# An antibody against a PadR domain, one side chain at a time

Let us begin with an aspartate in a loop of the target, where three heavy-chain residues of our starting antibody converged to make hydrogen bonds. That target was the transcription regulator PadR N-terminal domain-containing protein from Bacteroidota. Every structure and outcome here was computed by a model, and none was measured in an experiment.

The target sequence: MKKYQLGEFEEVVLLTICILNNDAYSIAIKDEIESRLARTVSMGALHTALVRLEDKGYLKSFAGESTEERAGRPKRYFKITSLGKKAMQHAKSTRDELWQAIPQTVWQANLATN

The starting antibody Fv: VH: QVQLQESGPGLVKPSETLSLTCTVSGFSMKTHGFHWVRQAPGKGLEWLGVIDGDGGTQYNTPFTSRLTISVDTSKNQFSLKLSSVTAADTAVYYCARQQDGALAHWGQGTLVTVSS VL: EIVLTQSPDFQSVTPKEKVTITCRASQSIGTKLHWYQQKPDQSPKLLIKHASTLEKGIPSRFSGSGSGTDFTLTINSLEAEDAATYYCQQSYTGPVTFGQGTKLEIK

Modelled complex:
Amino acid sequence: MKKYQLGEFEEVVLLTICILNNDAYSIAIKDEIESRLARTVSMGALHTALVRLEDKGYLKSFAGESTEERAGRPKRYFKITSLGKKAMQHAKSTRDELWQAIPQTVWQANLATN
Amino acid sequence: QVQLQESGPGLVKPSETLSLTCTVSGFSMKTHGFHWVRQAPGKGLEWLGVIDGDGGTQYNTPFTSRLTISVDTSKNQFSLKLSSVTAADTAVYYCARQQDGALAHWGQGTLVTVSS
Amino acid sequence: EIVLTQSPDFQSVTPKEKVTITCRASQSIGTKLHWYQQKPDQSPKLLIKHASTLEKGIPSRFSGSGSGTDFTLTINSLEAEDAATYYCQQSYTGPVTFGQGTKLEIK
Repeated sequence: MKKYQLGEFEEVVLLTICILNNDAYSIAIKDEIESRLARTVSMGALHTALVRLEDKGYLKSFAGESTEERAGRPKRYFKITSLGKKAMQHAKSTRDELWQAIPQTVWQANLATN
Repeated sequence: QVQLQESGPGLVKPSETLSLTCTVSGFSMKTHGFHWVRQAPGKGLEWLGVIDGDGGTQYNTPFTSRLTISVDTSKNQFSLKLSSVTAADTAVYYCARQQDGALAHWGQGTLVTVSS
Repeated sequence: EIVLTQSPDFQSVTPKEKVTITCRASQSIGTKLHWYQQKPDQSPKLLIKHASTLEKGIPSRFSGSGSGTDFTLTINSLEAEDAATYYCQQSYTGPVTFGQGTKLEIK
């Protein structure tokens, strides 16, 4: 039984929300991913990921103040939950275990010739 | 309308603790970060640290051993304590509210002089 | 830590002329660069956020440009009231850092 469910893009979105912290709204999240990772992100893919992450309990959202209104509506901000932090930490720990299991001969033999 | 106002003693003796409070009105402290920035006379702006509404903090590296920032959301206030002050800590102290990474709202500043 | 270096430190300028102030970051910060104006005995005032977005209420003679490491604040027809010190600030990575400031005076 899997304890946490977190896809690759969902993990990128969670990490980016943590980087933005108090400033994490949809357009900022998209721009941050594209800027830091040189990775094109559609708003549709982002919205799908945000809905899924919130449904899993990894995010919470809230409307910004009315003085922050843009195009007639306040921005919607996202913050990671305690459960989301645990999911991210688990994903990192699992990946770190796999990295540590790689034999050193893999890195020293052919890394520079590829 | 967002307003920030610094308050606290204007004179602090060397080796003692500088203590300031910023009162925020017009905004909930549950969103956005709240910063302390200082400016020594005739000098540039120096960032001290940030706190968000759930108490998370980050401090500028030179101040990690002496600086504490805390928040009381029920009073819409956040505070600065800087221990073991010297004359080098004489400055105008500003509180500011972050929006989209920028410090969009600033208090008027309060001068704190460290002198015997 | 990201160092921001402004140029020039000081400039004496004639009204109605174009003024250019630069800010260089020690590493790429995307567009996470903000500009402030500070008049004598006043708090800093946000002029431009995210390199080029003019803050509400700021006169259109102010503009910003740049991305990555090189950023520019431009005043396109200096007014006497623009005599102030200008600071850049990055929000790409904590800790927050400011440039050392650029003081503008009117001839």

Numbering runs sequentially along each chain, without an antibody scheme, and our aspartate was target Asp23. Each mutant was made from the best design so far and compared with it.

## 1. Heavy-chain position 101

The first mutant had lysine in place of heavy-chain Gly101, in CDR-H3, whose backbone hydrogen-bonded to target Asp23. The predicted effect was neutral, so glycine stayed. Lysine kept that bond, added one to the backbone of target Ile19 and lay against Leu20. The contacts did not explain the lack of gain.

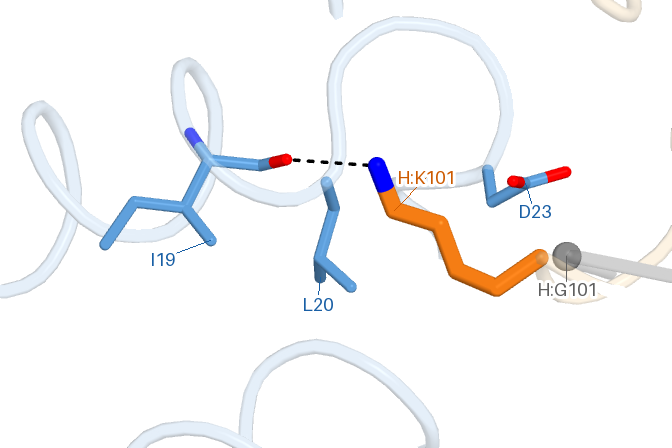
Lysine (orange) in place of heavy-chain Gly101 (gray), with target Ile19, Leu20 and Asp23 (blue). Dashes in these pictures mark polar contacts in a single prediction; only those that persist from model to model count as bonds in the text.

## 2. Heavy-chain position 32

Next came tyrosine in place of heavy-chain His32, a CDR-H1 residue resting on target Tyr77. The prediction hardly moved, and histidine was retained. Tyrosine leaned on target Glu65 instead, perhaps an even trade.

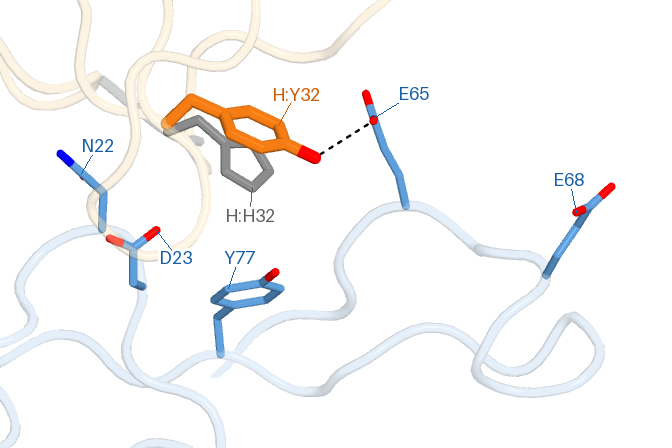
Tyrosine in place of heavy-chain His32, with target residues including Glu65 and Tyr77.

## 3. Light-chain position 32

Now consider histidine in place of light-chain Lys32, which reached from CDR-L1 to form a salt bridge with Glu32 on a target helix. The predicted effect was strongly negative, and lysine stayed. The mutant could not be placed reliably on the target, so we can only infer that the shorter, mostly uncharged histidine failed to replace the bridge.

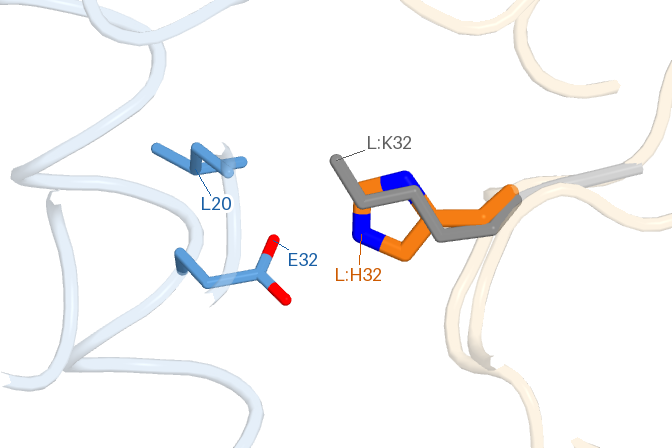
Histidine in place of light-chain Lys32, overlaid on the earlier design's pose, with target Leu20 and Glu32.

## 4. Heavy-chain position 31

This mutant carried glycine in place of heavy-chain Thr31, which sat against target Phe62 from CDR-H1. The predicted effect was negligible, and threonine remained. Glycine only grazed target Asn22 and Phe62, suggesting that the original packing contributed little.

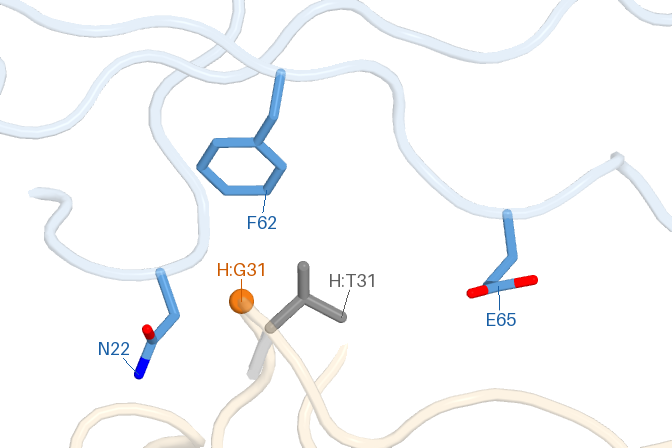
Glycine in place of heavy-chain Thr31, with target Asn22, Phe62 and Glu65.

## 5. Light-chain position 30

What about isoleucine in place of light-chain Gly30, a CDR-L1 residue with no consistent target contact? The predicted effect was positive, making this the best design so far. Isoleucine settled against Ser35 and Arg36 on the target helix, probably covering surface that glycine could not reach. Even arginine offers a hydrocarbon stem for such packing.

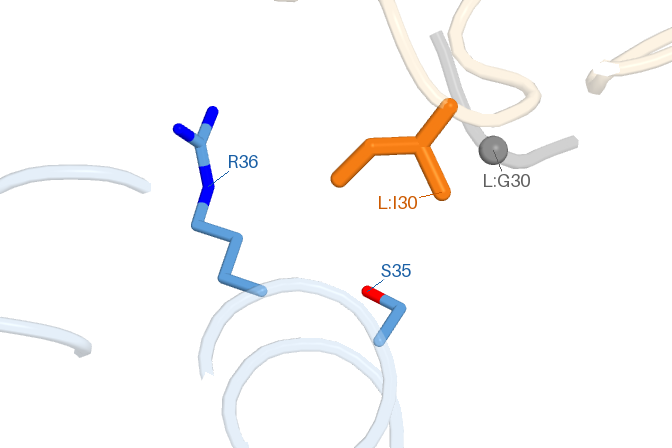
Isoleucine in place of light-chain Gly30, with target Ser35 and Arg36.

## 6. Light-chain position 32

Then came asparagine in place of light-chain Lys32, the salt-bridge partner of target Glu32. The mutation had a large negative predicted effect and was dropped. No dependable arrangement of the complex emerged, but asparagine presumably lacked both the charge and the reach for that glutamate.

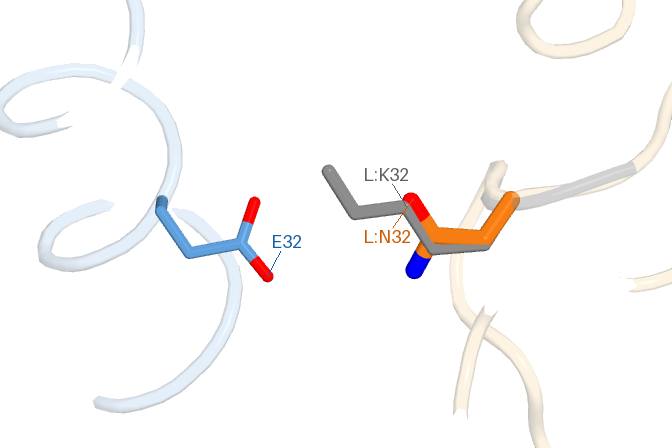
Asparagine in place of light-chain Lys32, overlaid on the earlier design's pose, with target Glu32.

## 7. Heavy-chain position 98

In CDR-H3, we had arginine in place of heavy-chain Gln98, which hydrogen-bonded to target Asp23. The predicted effect was neutral, and glutamine stayed. Arginine made a salt bridge to that aspartate, but heavy-chain Thr31 and Asp100 lost their packing against target Tyr77 and Tyr25, respectively. Gain and losses may have cancelled.

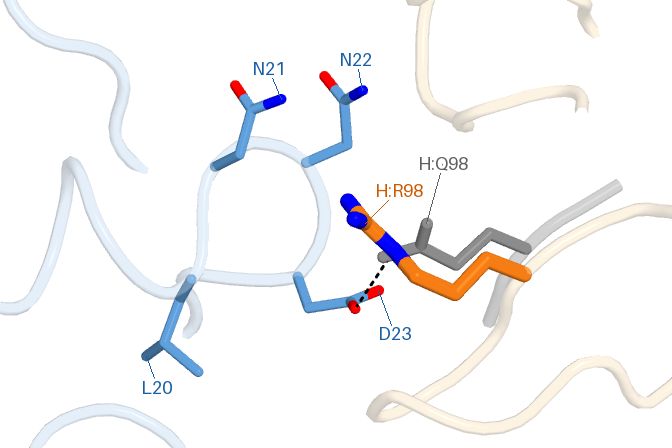
Arginine in place of heavy-chain Gln98, with target Leu20 through Asp23.

## 8. Heavy-chain position 33

Take asparagine in place of heavy-chain Gly33, a CDR-H1 residue that just brushed target Asn22. Here the predicted effect was strongly positive, and the mutation was carried forward alongside light-chain Ile30.

Asparagine hydrogen-bonded to target Asn22 and the backbone of Asn21, so its small amide probably suited this polar loop. Shifts elsewhere may also have counted. Heavy-chain Arg97 gained a salt bridge to target Glu65, while heavy-chain Asp52 lost its bridge to target Lys79. Heavy-chain Thr31 also lost packing against target Tyr77, and heavy-chain Asp100 a hydrogen bond to target Tyr25.

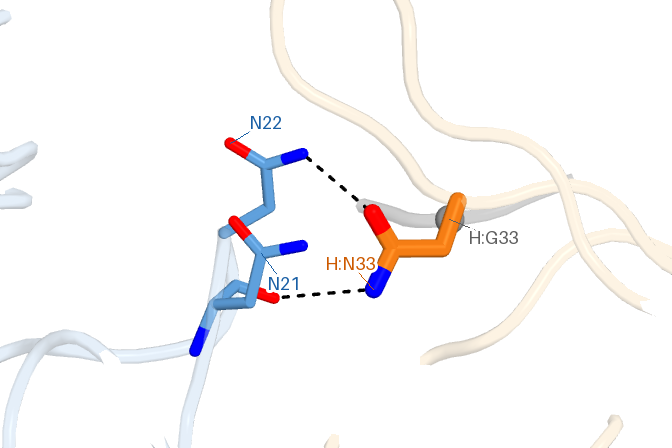
Asparagine in place of heavy-chain Gly33, with target Asn21 and Asn22.

## 9. Heavy-chain position 101

On this background, we again had lysine in place of heavy-chain Gly101, still bonded through its backbone to target Asp23. The predicted effect was positive, and lysine joined the best design so far.

Its contacts with target Ile19, Leu20 and Asp23 matched those in the first mutant. This time, however, heavy-chain Asp100 regained its bond to target Tyr25, light-chain Lys32 bonded to target Ser35, and light-chain Ile30 renewed its packing against target Arg36. The mutation's value apparently depended on the surrounding interface.

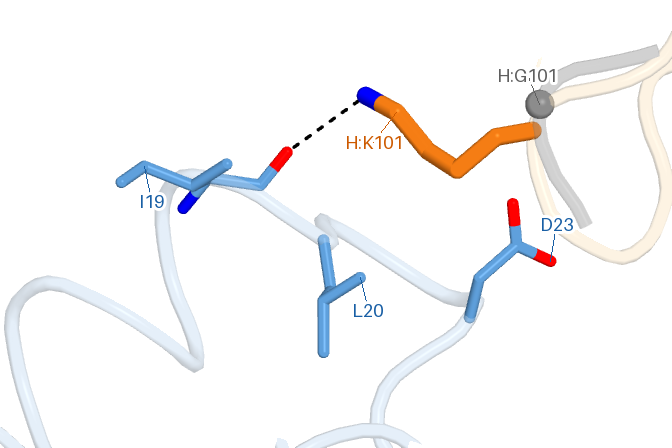
Lysine in place of heavy-chain Gly101, with target Ile19, Leu20 and Asp23.

## 10. Light-chain position 32

Here was tyrosine in place of light-chain Lys32, which now both bridged to target Glu32 and hydrogen-bonded to Ser35. The predicted effect was negative, so lysine remained. Tyrosine hydrogen-bonded to target Glu32 and lay against it and Arg36. Like histidine and asparagine, it probably fell short for want of a positive charge.

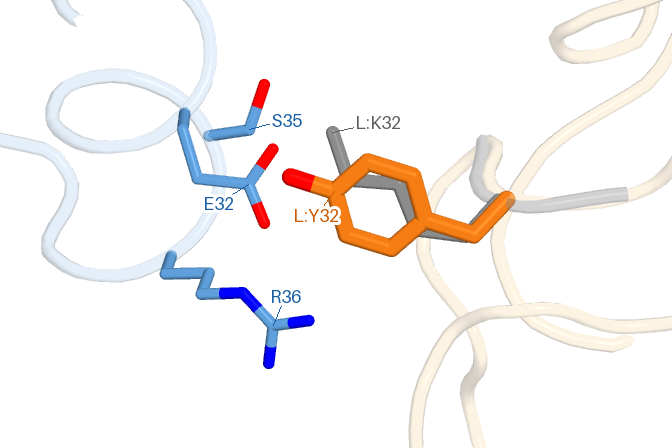
Tyrosine in place of light-chain Lys32, with target Glu32, Ser35 and Arg36.

## 11. Light-chain position 91

CDR-L3 received aspartate in place of light-chain Ser91, which scarcely met target Arg36. The prediction was essentially unchanged, and serine stayed. Aspartate was just as marginal, apparently too poorly placed for a salt bridge, and heavy-chain Asp100 lost its bond to target Tyr25.

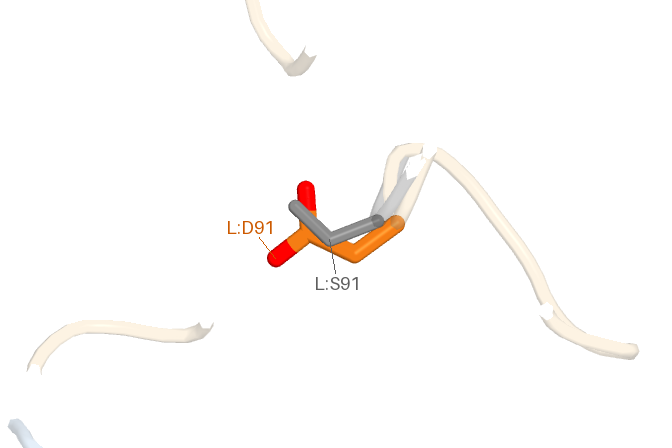
Aspartate in place of light-chain Ser91, with no target residue near enough to draw.

## 12. Heavy-chain position 33

Now picture histidine in place of heavy-chain Asn33, the partner of target Asn22 and the Asn21 backbone. A strongly negative predicted effect left asparagine in the design.

Histidine hydrogen-bonded to target Asn21 and pressed against both asparagines, but the original pair of bonds was gone. Heavy-chain His32 gained a backbone bond to target Asn22, while heavy-chain Asp100 lost its backbone bond and like-charge approach to target Asp23. The bulkier ring may have disturbed the fit along this loop.

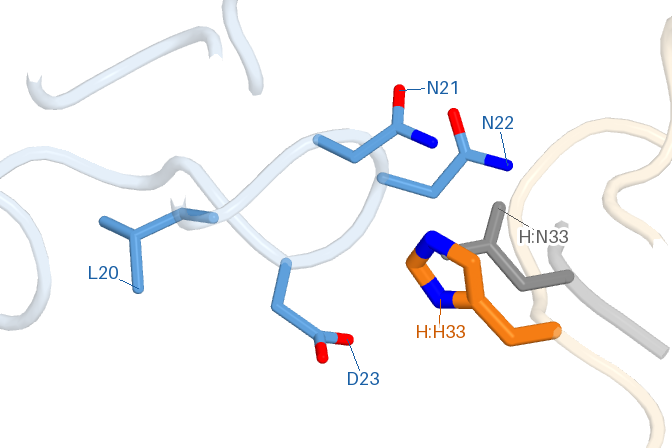
Histidine in place of heavy-chain Asn33, with target Leu20 through Asp23.

## 13. Heavy-chain position 52

In CDR-H2 came tyrosine in place of heavy-chain Asp52, by then hydrogen-bonded to target Asn21. The predicted effect was large and negative, and aspartate was kept. Tyrosine merely rested on that asparagine, suggesting that a large ring was a poor substitute for a compact hydrogen-bond acceptor.

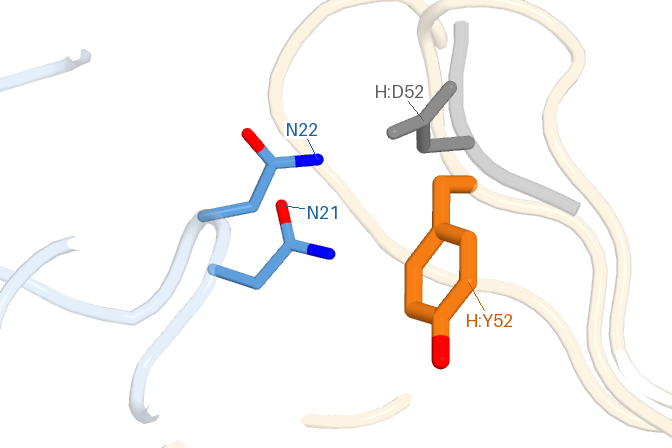
Tyrosine in place of heavy-chain Asp52, with target Asn21 and Asn22.

## 14. Heavy-chain position 100

Consider glycine in place of heavy-chain Asp100. This CDR-H3 aspartate hydrogen-bonded to target Tyr25 and, through its backbone, to target Asp23, whose like charge lay close by. The predicted effect proved negative, so aspartate stayed.

Glycine kept only the backbone bond. Since mutant 11 lost the bond to target Tyr25 without evident cost, added loop flexibility may have helped outweigh any relief from repulsion.

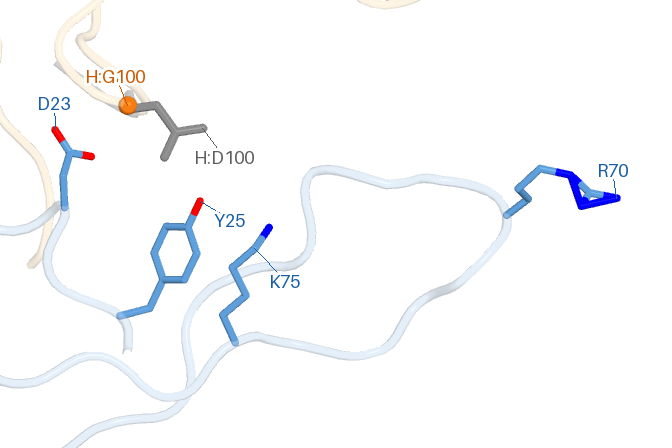
Glycine in place of heavy-chain Asp100, with target Asp23, Tyr25, Arg70 and Lys75.

## 15. Heavy-chain position 101

Another mutant had methionine in place of heavy-chain Lys101, which touched target Ile19, Leu20 and Asp23. With a neutral predicted effect, it was not adopted. Methionine lost the bond to target Ile19, but lay against Leu20 and Asp23 and kept the backbone bond to the latter. Length and packing probably mattered more here than charge.

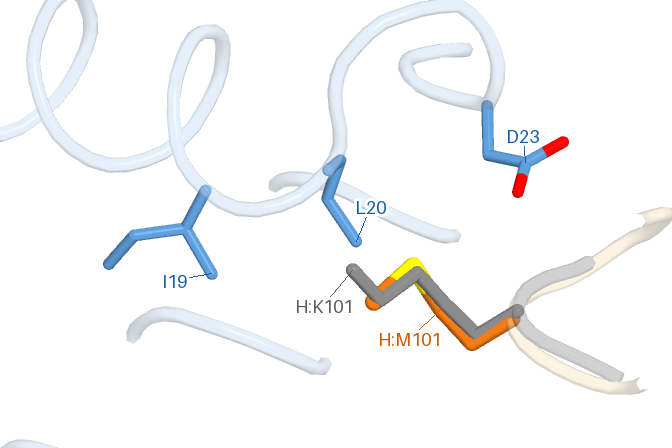
Methionine in place of heavy-chain Lys101, with target Ile19, Leu20 and Asp23.

## 16. Heavy-chain position 54

Back in CDR-H2, we had asparagine in place of heavy-chain Asp54, which formed a salt bridge with Lys79 on a target strand. The predicted effect was negative, and aspartate remained. Asparagine, similar in size but uncharged, hardly reached that lysine, pointing to lost electrostatic attraction.

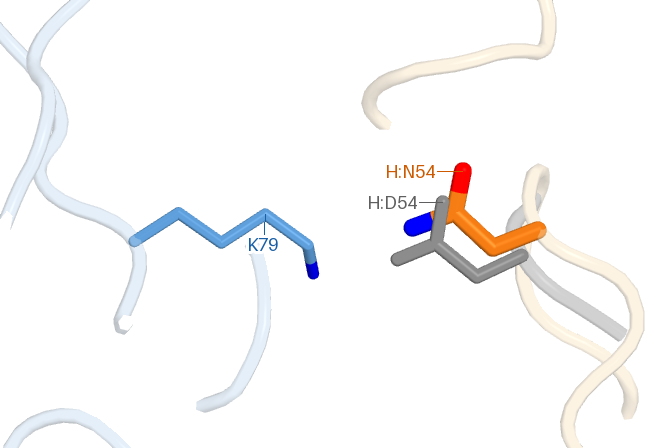
Asparagine in place of heavy-chain Asp54, with target Lys79.

## 17. Heavy-chain position 54

What of glutamate in place of heavy-chain Asp54, that same partner of target Lys79? The predicted effect was neutral, and aspartate stayed. Glutamate's contact with the lysine was as faint as asparagine's, so a nearby negative charge may have sufficed without a close salt bridge.

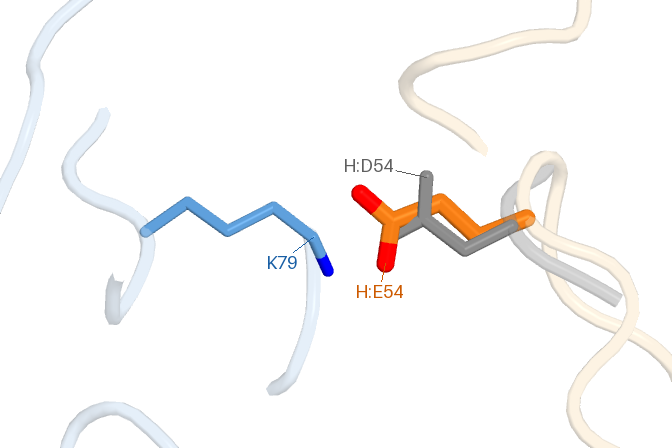
Glutamate in place of heavy-chain Asp54, with target Lys79.

## What this target wanted

The best design overall was mutant 9, combining light-chain Ile30 with heavy-chain Asn33 and Lys101. It ranked far above the start in the predictions, and its interface was modelled with confidence.

Its sequence: VH: QVQLQESGPGLVKPSETLSLTCTVSGFSMKTHNFHWVRQAPGKGLEWLGVIDGDGGTQYNTPFTSRLTISVDTSKNQFSLKLSSVTAADTAVYYCARQQDKALAHWGQGTLVTVSS VL: EIVLTQSPDFQSVTPKEKVTITCRASQSIITKLHWYQQKPDQSPKLLIKHASTLEKGIPSRFSGSGSGTDFTLTINSLEAEDAATYYCQQSYTGPVTFGQGTKLEIK

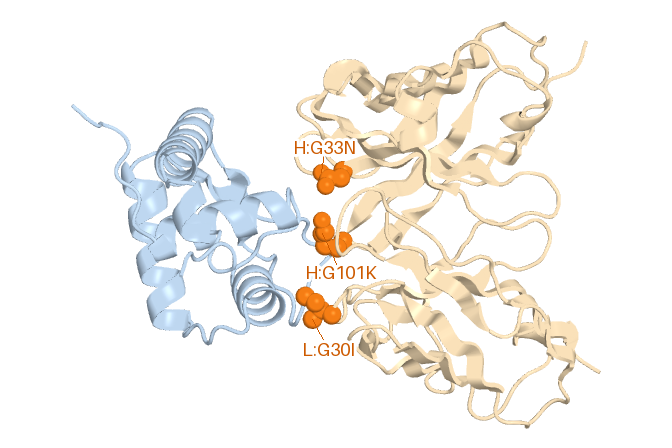
The whole final complex, with the target pale blue, the antibody pale orange and the side chains that differ from the start as orange spheres.

Along the target loop from Asn21 to Asp23, the predictions favored compact hydrogen-bonding side chains, namely heavy-chain Asn33, Asp52 and Asp100. Heavy-chain position 98 accepted glutamine or arginine. Beside target Leu20, they favored a long side chain at heavy-chain 101, lysine or methionine, although lysine helped only with the other two mutations present.

On the target helix, they favored light-chain Lys32 opposite target Glu32, and nonpolar light-chain Ile30 against target Ser35 and Arg36. Opposite target Lys79, they favored either acidic residue at heavy-chain 54. Light-chain Tyr92 met target Arg36 and heavy-chain Arg97 met target Glu65, but neither was varied.

What the predictions disfavored was aromatic bulk at heavy-chain 33 or 52, glycine at heavy-chain 100, and loss of charge at light-chain 32 or heavy-chain 54.